Changing a nanobody's side chains against an Omp19 domain protein

The target is an alkaline proteinase inhibitor/outer membrane lipoprotein Omp19 domain-containing protein from Hyphomicrobiales, possibly just one domain of it: MARRASGLLVALSIVLASCGGGTSLTSDQPDPPDRPSPTDVIDGRWILAAPNAPSCGLNFTAPSTSAGNATPDGGCPERFYLSRRWRLADGTLTIVDADETPLGTFRVNGDRFEGKSSAGTPLTLSR

The starting binder is a nanobody: QVQLQESGGGLVQPGGSLRLSCAASGTGSNLDSMGWYRQAPGKERELVASILGIRIRLYAESVEGRFTISRDNVKNTLYLQMNSLKPEDTAMYYCRDYDTGSWGQGTQVTVSS

Predicted complex (target, then binder):
Amino acid sequence: MARRASGLLVALSIVLASCGGGTSLTSDQPDPPDRPSPTDVIDGRWILAAPNAPSCGLNFTAPSTSAGNATPDGGCPERFYLSRRWRLADGTLTIVDADETPLGTFRVNGDRFEGKSSAGTPLTLSR
Amino acid sequence: QVQLQESGGGLVQPGGSLRLSCAASGTGSNLDSMGWYRQAPGKERELVASILGIRIRLYAESVEGRFTISRDNVKNTLYLQMNSLKPEDTAMYYCRDYDTGSWGQGTQVTVSS
């Protein structure tokens, strides 16, 4: 008398999401291959925001250089209604007026620029 | 601090392609805000391309449409893909980390027939 017992059991525990090095999930987006996306260029409308003041728009042009025009629309805080150009050097974005006088400086943080006006007011540029 | 090492330069004919690499190591390195610069003999060092934050990429007008900056966060490496190379692209190429201000040692690119 022979009895075969086919005990087949697959306890398939799924994976627990214990990620050993979660460094790449939030900032790890591969650059697109040769196709620009809307977020791959600096040109377009940015929102300039200051504490306790209405935000305004700055319209950037980016003729593929490290400089371009920055044109305000709406009521900008402080002297940013005088904005005329932007410049980018060594990771620092500077907004200047028609006389090349700096109005504010910014550094990138993620998808936005964070910085200060020439008067020391903290500012953001976002879109 | 951060250490940057460029590679991938060489001699290439006009119309050719090269891919430069900039490997980052050490503490404080962040591929978030970096750029490629070049210096031809007798000229000032000039910006070629920047990558800023997750998505912003900027190019000098002379290289727009021919060069592509990118990064690989797993390898901690910045790249410059250079296509349709011209004799005017001949220079020493440097990468720079904007957070620390560090420079690499450079890699030579020579475009000649």

The target site combines hydrophobic residues (Val41, Ile42, Trp46, Leu88, Val108, Phe113), loop glycines (Gly91, Gly110) and charges (Asp40, Asp90, Arg107, Asp111). Numbering runs sequentially along each chain, not by an antibody scheme.

Every structure and binding outcome here is a prediction from a modeled interface, not a measurement. Each step changes the parent, meaning the best design so far, and only improvements are carried forward. The starting nanobody has no reliable pose, so its contacts are unknown.

Step 1 is L52W, enlarging a CDR2 leucine. After this change, the binder is predicted to lose affinity relative to the parent. Neither design docks convincingly, so contacts cannot explain the loss.

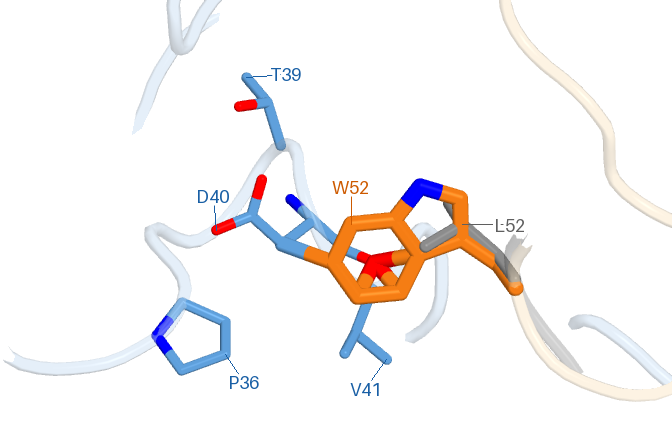
L52W near target Pro36, Thr39, Asp40 and Val41, with the parent overlaid on the variant's pose, the old side chain gray, the new one orange and target residues blue. Throughout, dashed lines are the polar contacts of just the one model drawn; the text goes by what most predictions agree on, which may be fewer bonds.

Step 2, I56Y, replaces a CDR2 isoleucine with an aromatic residue. The binder bearing it is predicted to underperform the parent, again with no trustworthy pose to interpret.

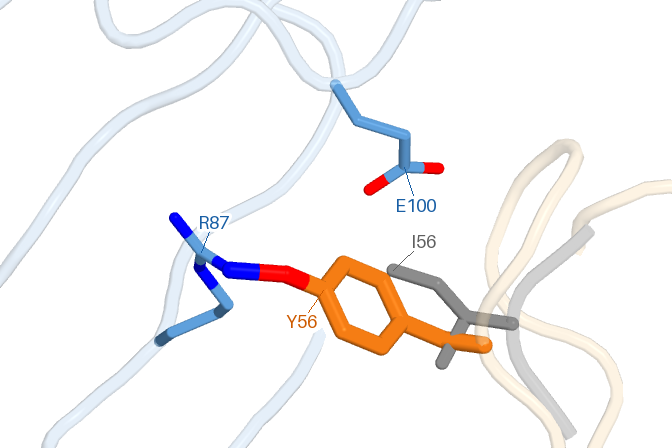
I56Y near target Arg87 and Glu100, overlaid in the variant's pose.

Step 3, Y98G, removes a CDR3 side chain. This is predicted to strengthen binding greatly, and the variant becomes the parent. A credible pose appears, with Gly98 just grazing target Asp90 and Arg107. Since glycine contributes so little contact, the tyrosine may have obstructed docking, or the loop may need glycine's flexibility.

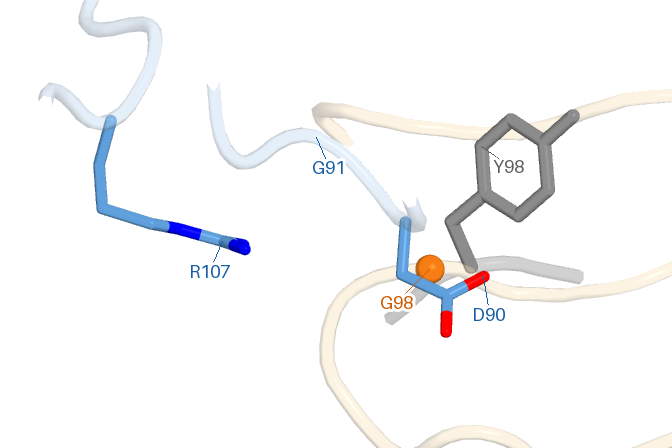
Y98G with target Asp90, Gly91 and Arg107.

Step 4 is L52D, where the leucine rests against target Leu88. With this change, the parent is expected to be the better binder by far. The pose becomes uncertain, probably because burying a carboxylate against a hydrophobic surface is costly.

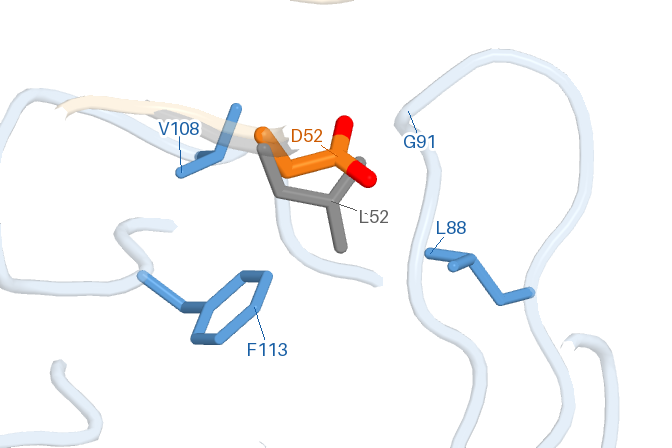
L52D near target Leu88, Val108 and Phe113, overlaid in the parent's pose.

Step 5 is S33N in CDR1, where the serine hydrogen bonds to the backbone of target Gly91. Of parent and variant, neither is clearly the better predicted binder, so serine stays. Asn33 only brushes target Gly91 and Arg107, which suggests that the hydrogen bond is dispensable.

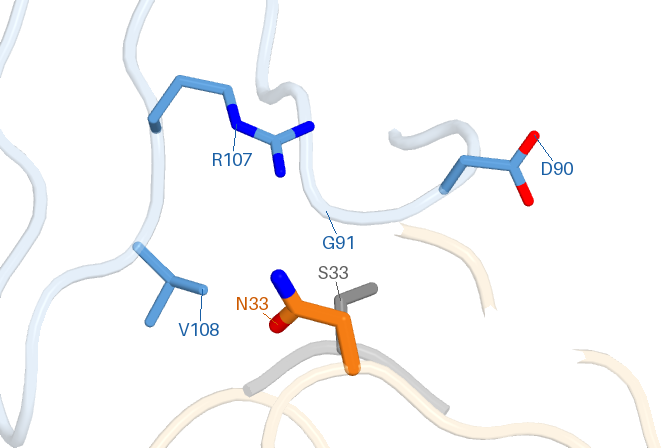
S33N with target Asp90, Gly91, Arg107 and Val108.

Step 6, R96N, replaces a CDR3 arginine that forms a salt bridge with target Asp90. Predicted affinity falls below the parent's. Asn96 makes no lasting contact, presumably because it lacks both the reach and the charge.

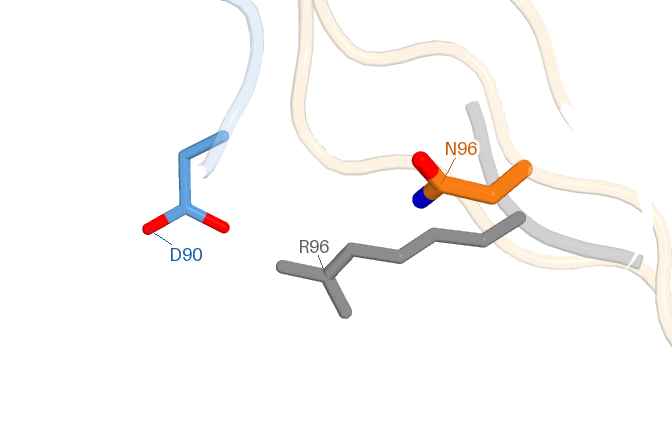
R96N with target Asp90.

Step 7 is I54D in CDR2. The isoleucine lies against target Gly110, and their backbones share a hydrogen bond. The variant badly underperforms the parent in the prediction and has no dependable pose. Repulsion from nearby target Asp111 is a plausible cause.

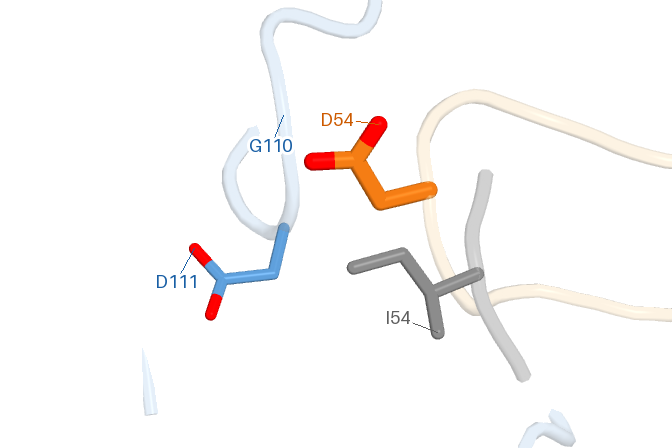
I54D with target Gly110 and Asp111.

Step 8, S33G, removes the side chain that bonds to target Gly91. It is predicted to weaken binding sharply, and the docking becomes unreliable. Given that asparagine is tolerated, the likelier problem is empty space or a looser CDR1, rather than the missing bond alone.

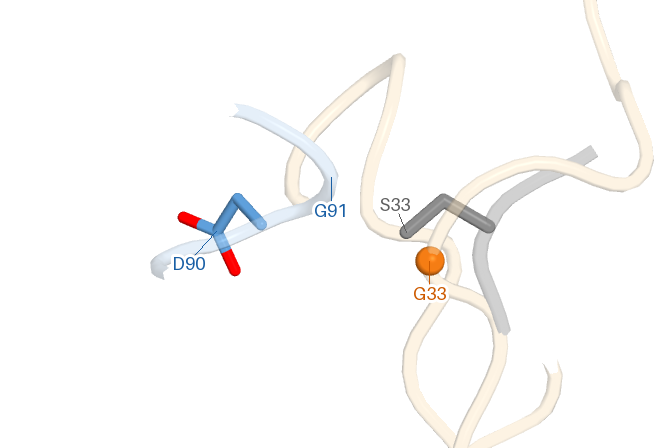
S33G near target Asp90 and Gly91, overlaid in the parent's pose.

Step 9, I54A/I56V, trims two CDR2 residues: Ile54 on target Gly110, and Ile56 on target Ile42, Trp46 and Phe113. With both made, the parent is expected to bind far better. The variant cannot be placed reliably. Lost hydrophobic packing could explain that, but neither change can be blamed individually.

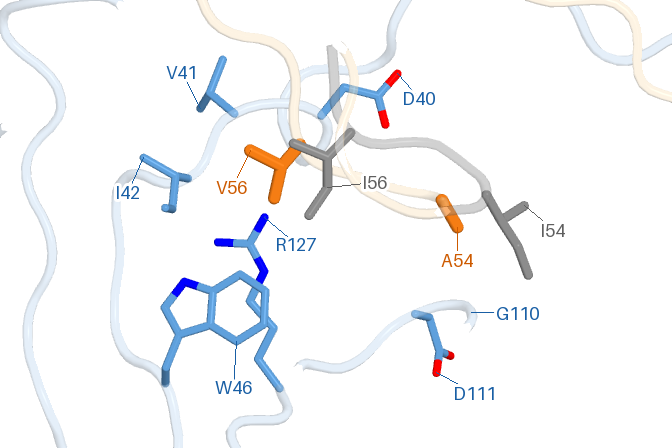
I54A/I56V with target residues including Ile42, Trp46 and Gly110.

Step 10 is R57L/G98D. Arg57 in CDR2 makes a backbone-to-backbone hydrogen bond with target Asp40, while Gly98 skims target Asp90 and Arg107. The better predicted binder is the parent, by a wide margin, and the variant has no settled pose. Both changes make the binder more negative near target aspartates, which may hurt, though their effects cannot be separated.

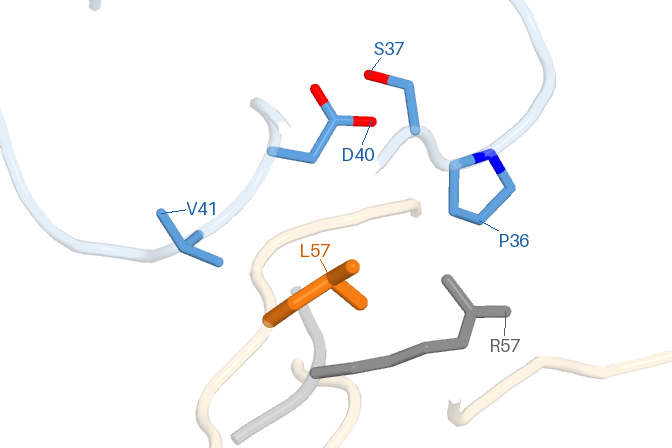
The R57L change with target Pro36, Ser37, Asp40 and Val41.

Step 11 is D32N/R55H. Both old residues make only light contact, Asp32 in CDR1 with target Val108, and Arg55 in CDR2 with target Thr39, Asp40 and Asp111. After these changes, the binder shows a predicted gain in affinity, and both are kept. Asn32 hydrogen bonds to the backbone of target Val108, His55 sits against target Thr39, and binder Leu52 now reaches target Val108 too. An amide can donate a hydrogen bond where a carboxylate cannot, which may help, but the credit belongs to the pair.

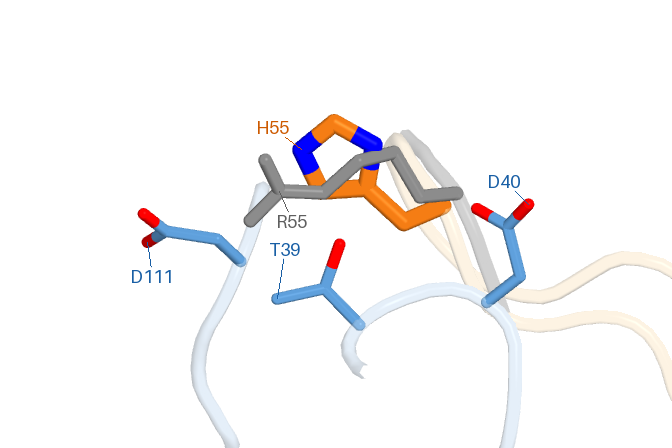
The R55H change near target Thr39, Asp40 and Asp111, overlaid in the variant's pose.

Step 12, L52P, replaces the leucine lying on target Leu88 and Val108. The binder bearing it is predicted to fall far short of the parent. No convincing pose remains, perhaps because proline both shortens the hydrophobic reach and constrains the CDR2 backbone.

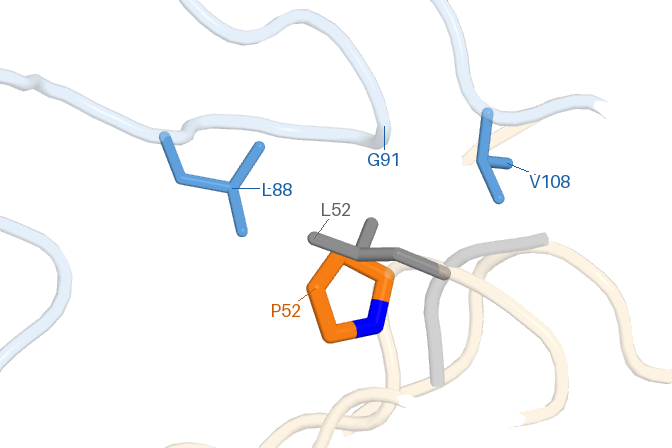
L52P with target Leu88, Gly91 and Val108.

Step 13, H55Y, enlarges the ring resting on target Thr39. It is predicted to weaken binding. Tyr55 makes only glancing contact with target Thr39 and Asp40, so the smaller histidine seems to fit this spot better.

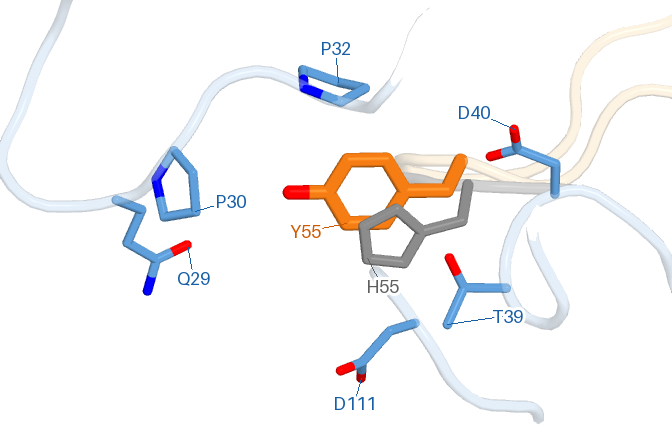
H55Y with target residues including Thr39, Asp40 and Asp111.

Step 14 is I54H, at the isoleucine whose backbone pairs with target Gly110. With this change, the parent is expected to be outperformed, so histidine is carried forward. His54 keeps the backbone bond and the packing on target Gly110, and adds packing and a hydrogen bond with target Asp111. A polar, nonacidic side chain probably suits this acidic loop.

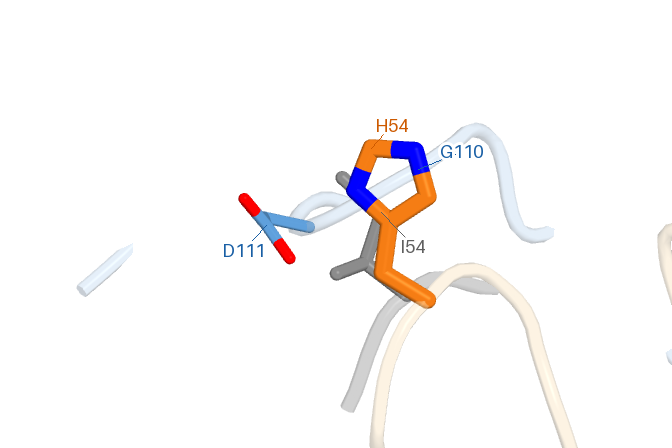
I54H with target Gly110 and Asp111.

Step 15 is G53L, at a CDR2 glycine in faint contact with target Val108 and Gly110. Of the two designs, the parent is much the better predicted binder. The variant loses its defined pose, suggesting that there is no room for leucine or that the loop needs backbone angles that favor glycine.

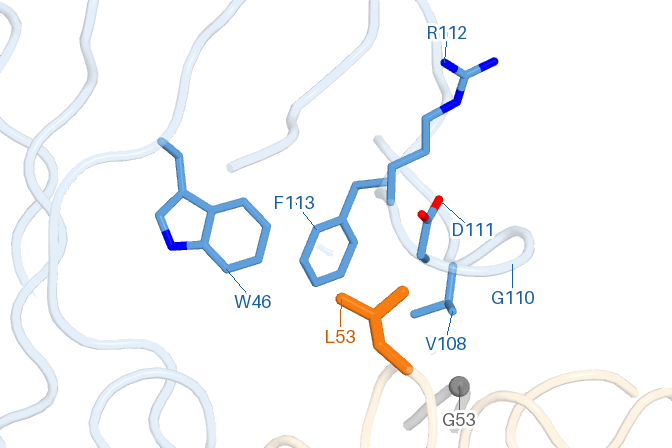
G53L with target residues including Trp46, Val108, Gly110 and Phe113.

Step 16, S33Y, replaces the serine bonded to target Gly91. Afterward, predicted affinity rises, and this variant becomes the parent. Tyr33 lies against target Asp90 and Gly91, while target Phe113 trades contact with binder Ile56 for binder Leu52, and Ile56 picks up target Val41. Taken with the asparagine and glycine results, this suggests that covering the surface matters more than the serine's hydrogen bond.

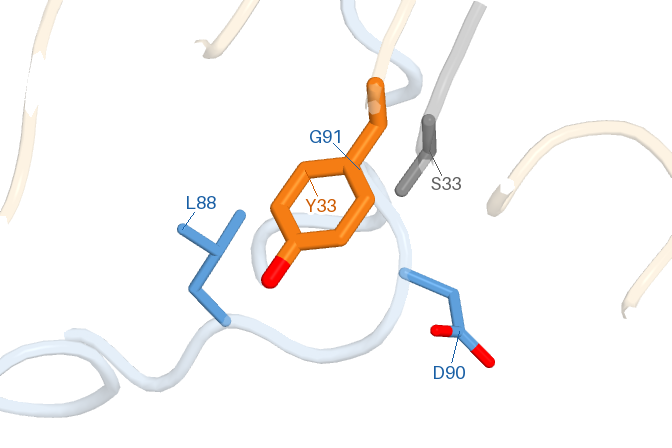
S33Y with target Leu88, Asp90 and Gly91.

Step 17 is I56K, where the isoleucine nestles against target Val41, Ile42 and Trp46. The binder bearing lysine is predicted to underperform the parent severely, and its placement becomes uncertain. This hydrophobic patch probably cannot compensate for stripping water from a charged amine.

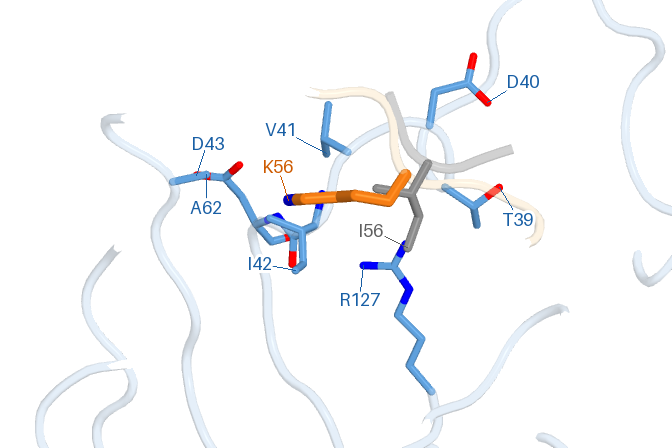
I56K near target Asp40, Val41 and Ile42, overlaid in the parent's pose.

Step 18, H54S, shrinks the residue engaging target Gly110 and Asp111. It is predicted to leave binding about unchanged, so histidine stays. Ser54 retains only the backbone bond to target Gly110. Histidine's extra contacts therefore look optional and may not explain its earlier gain; being polar without a negative charge may be enough.

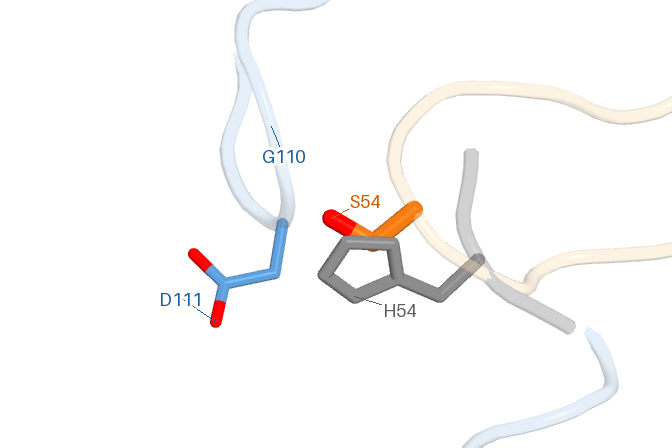
H54S with target Gly110 and Asp111.

Step 19 is N32Y. In the current parent, the asparagine's hydrogen bond goes to the backbone of target Gly110. If tyrosine goes in, the parent is expected to remain far the better binder. Tyr32 lies across target Val108, Asn109 and Gly110, and the pose shifts. Binder Tyr33 leaves target Asp90 and gains target Arg107 and Val108, while binder Ile56 regains target Phe113. The added packing apparently does not repay the lost hydrogen bond and the displacement.

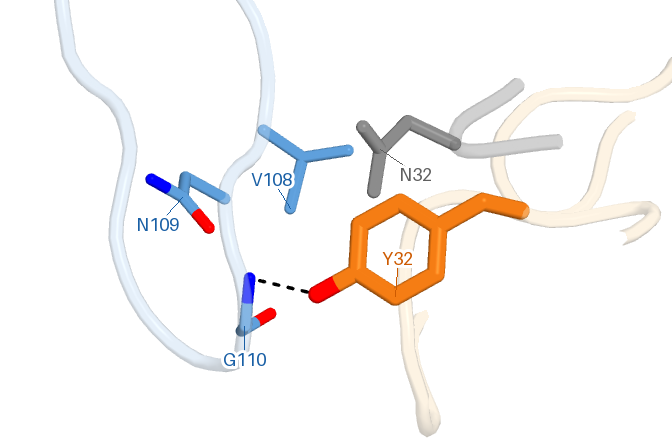
N32Y near target Val108, Asn109 and Gly110, overlaid in the variant's pose.

The best design overall is D32N/S33Y/I54H/R55H/Y98G, which has a confidently modeled interface and is predicted to bind far better than the start: QVQLQESGGGLVQPGGSLRLSCAASGTGSNLNYMGWYRQAPGKERELVASILGHHIRLYAESVEGRFTISRDNVKNTLYLQMNSLKPEDTAMYYCRDGDTGSWGQGTQVTVSS

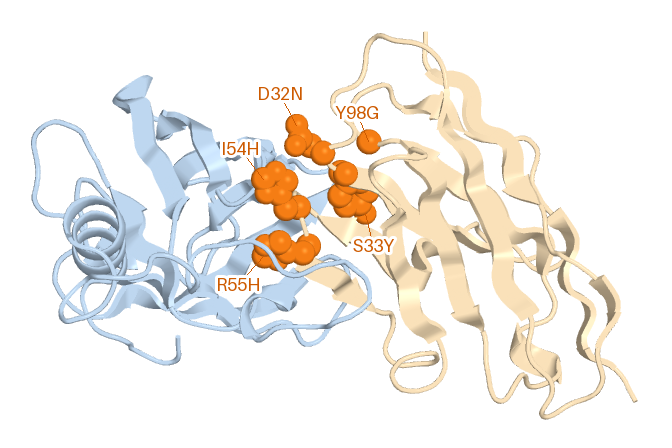
The final complex, with the target pale blue, the binder pale orange and side chains that differ from the start as orange spheres.

For this target, the predictions favor a hydrophobic center supplied by CDR2. Binder Leu52 covers target Leu88, Val108 and Phe113, and binder Ile56 covers target Val41, Ile42 and Trp46. Two untested leucines extend the contact, Leu58 on target Ile42 and Thr65, and framework Leu47 on target Thr65.

Around that center, they favor backbone hydrogen bonds and matched charges. Binder position 54 pairs with the backbone of target Gly110 and does about equally well with histidine or serine. Binder Arg57 meets target Asp40 through both a backbone bond and a salt bridge. Binder Arg96 bridges to target Asp90, and binder Asp99 to target Arg107, though only Arg96 of these three is tested alone. The preferred binder also has a compact amide at 32, tyrosine at 33, histidine at 55, and glycines at 53 and 98.

On the binder, the predictions argue against aspartate or proline at 52, lysine at 56, an acid at 54, bulky residues at 32, 53 or 98, tyrosine at 55, glycine at 33, and giving up the arginine at 96.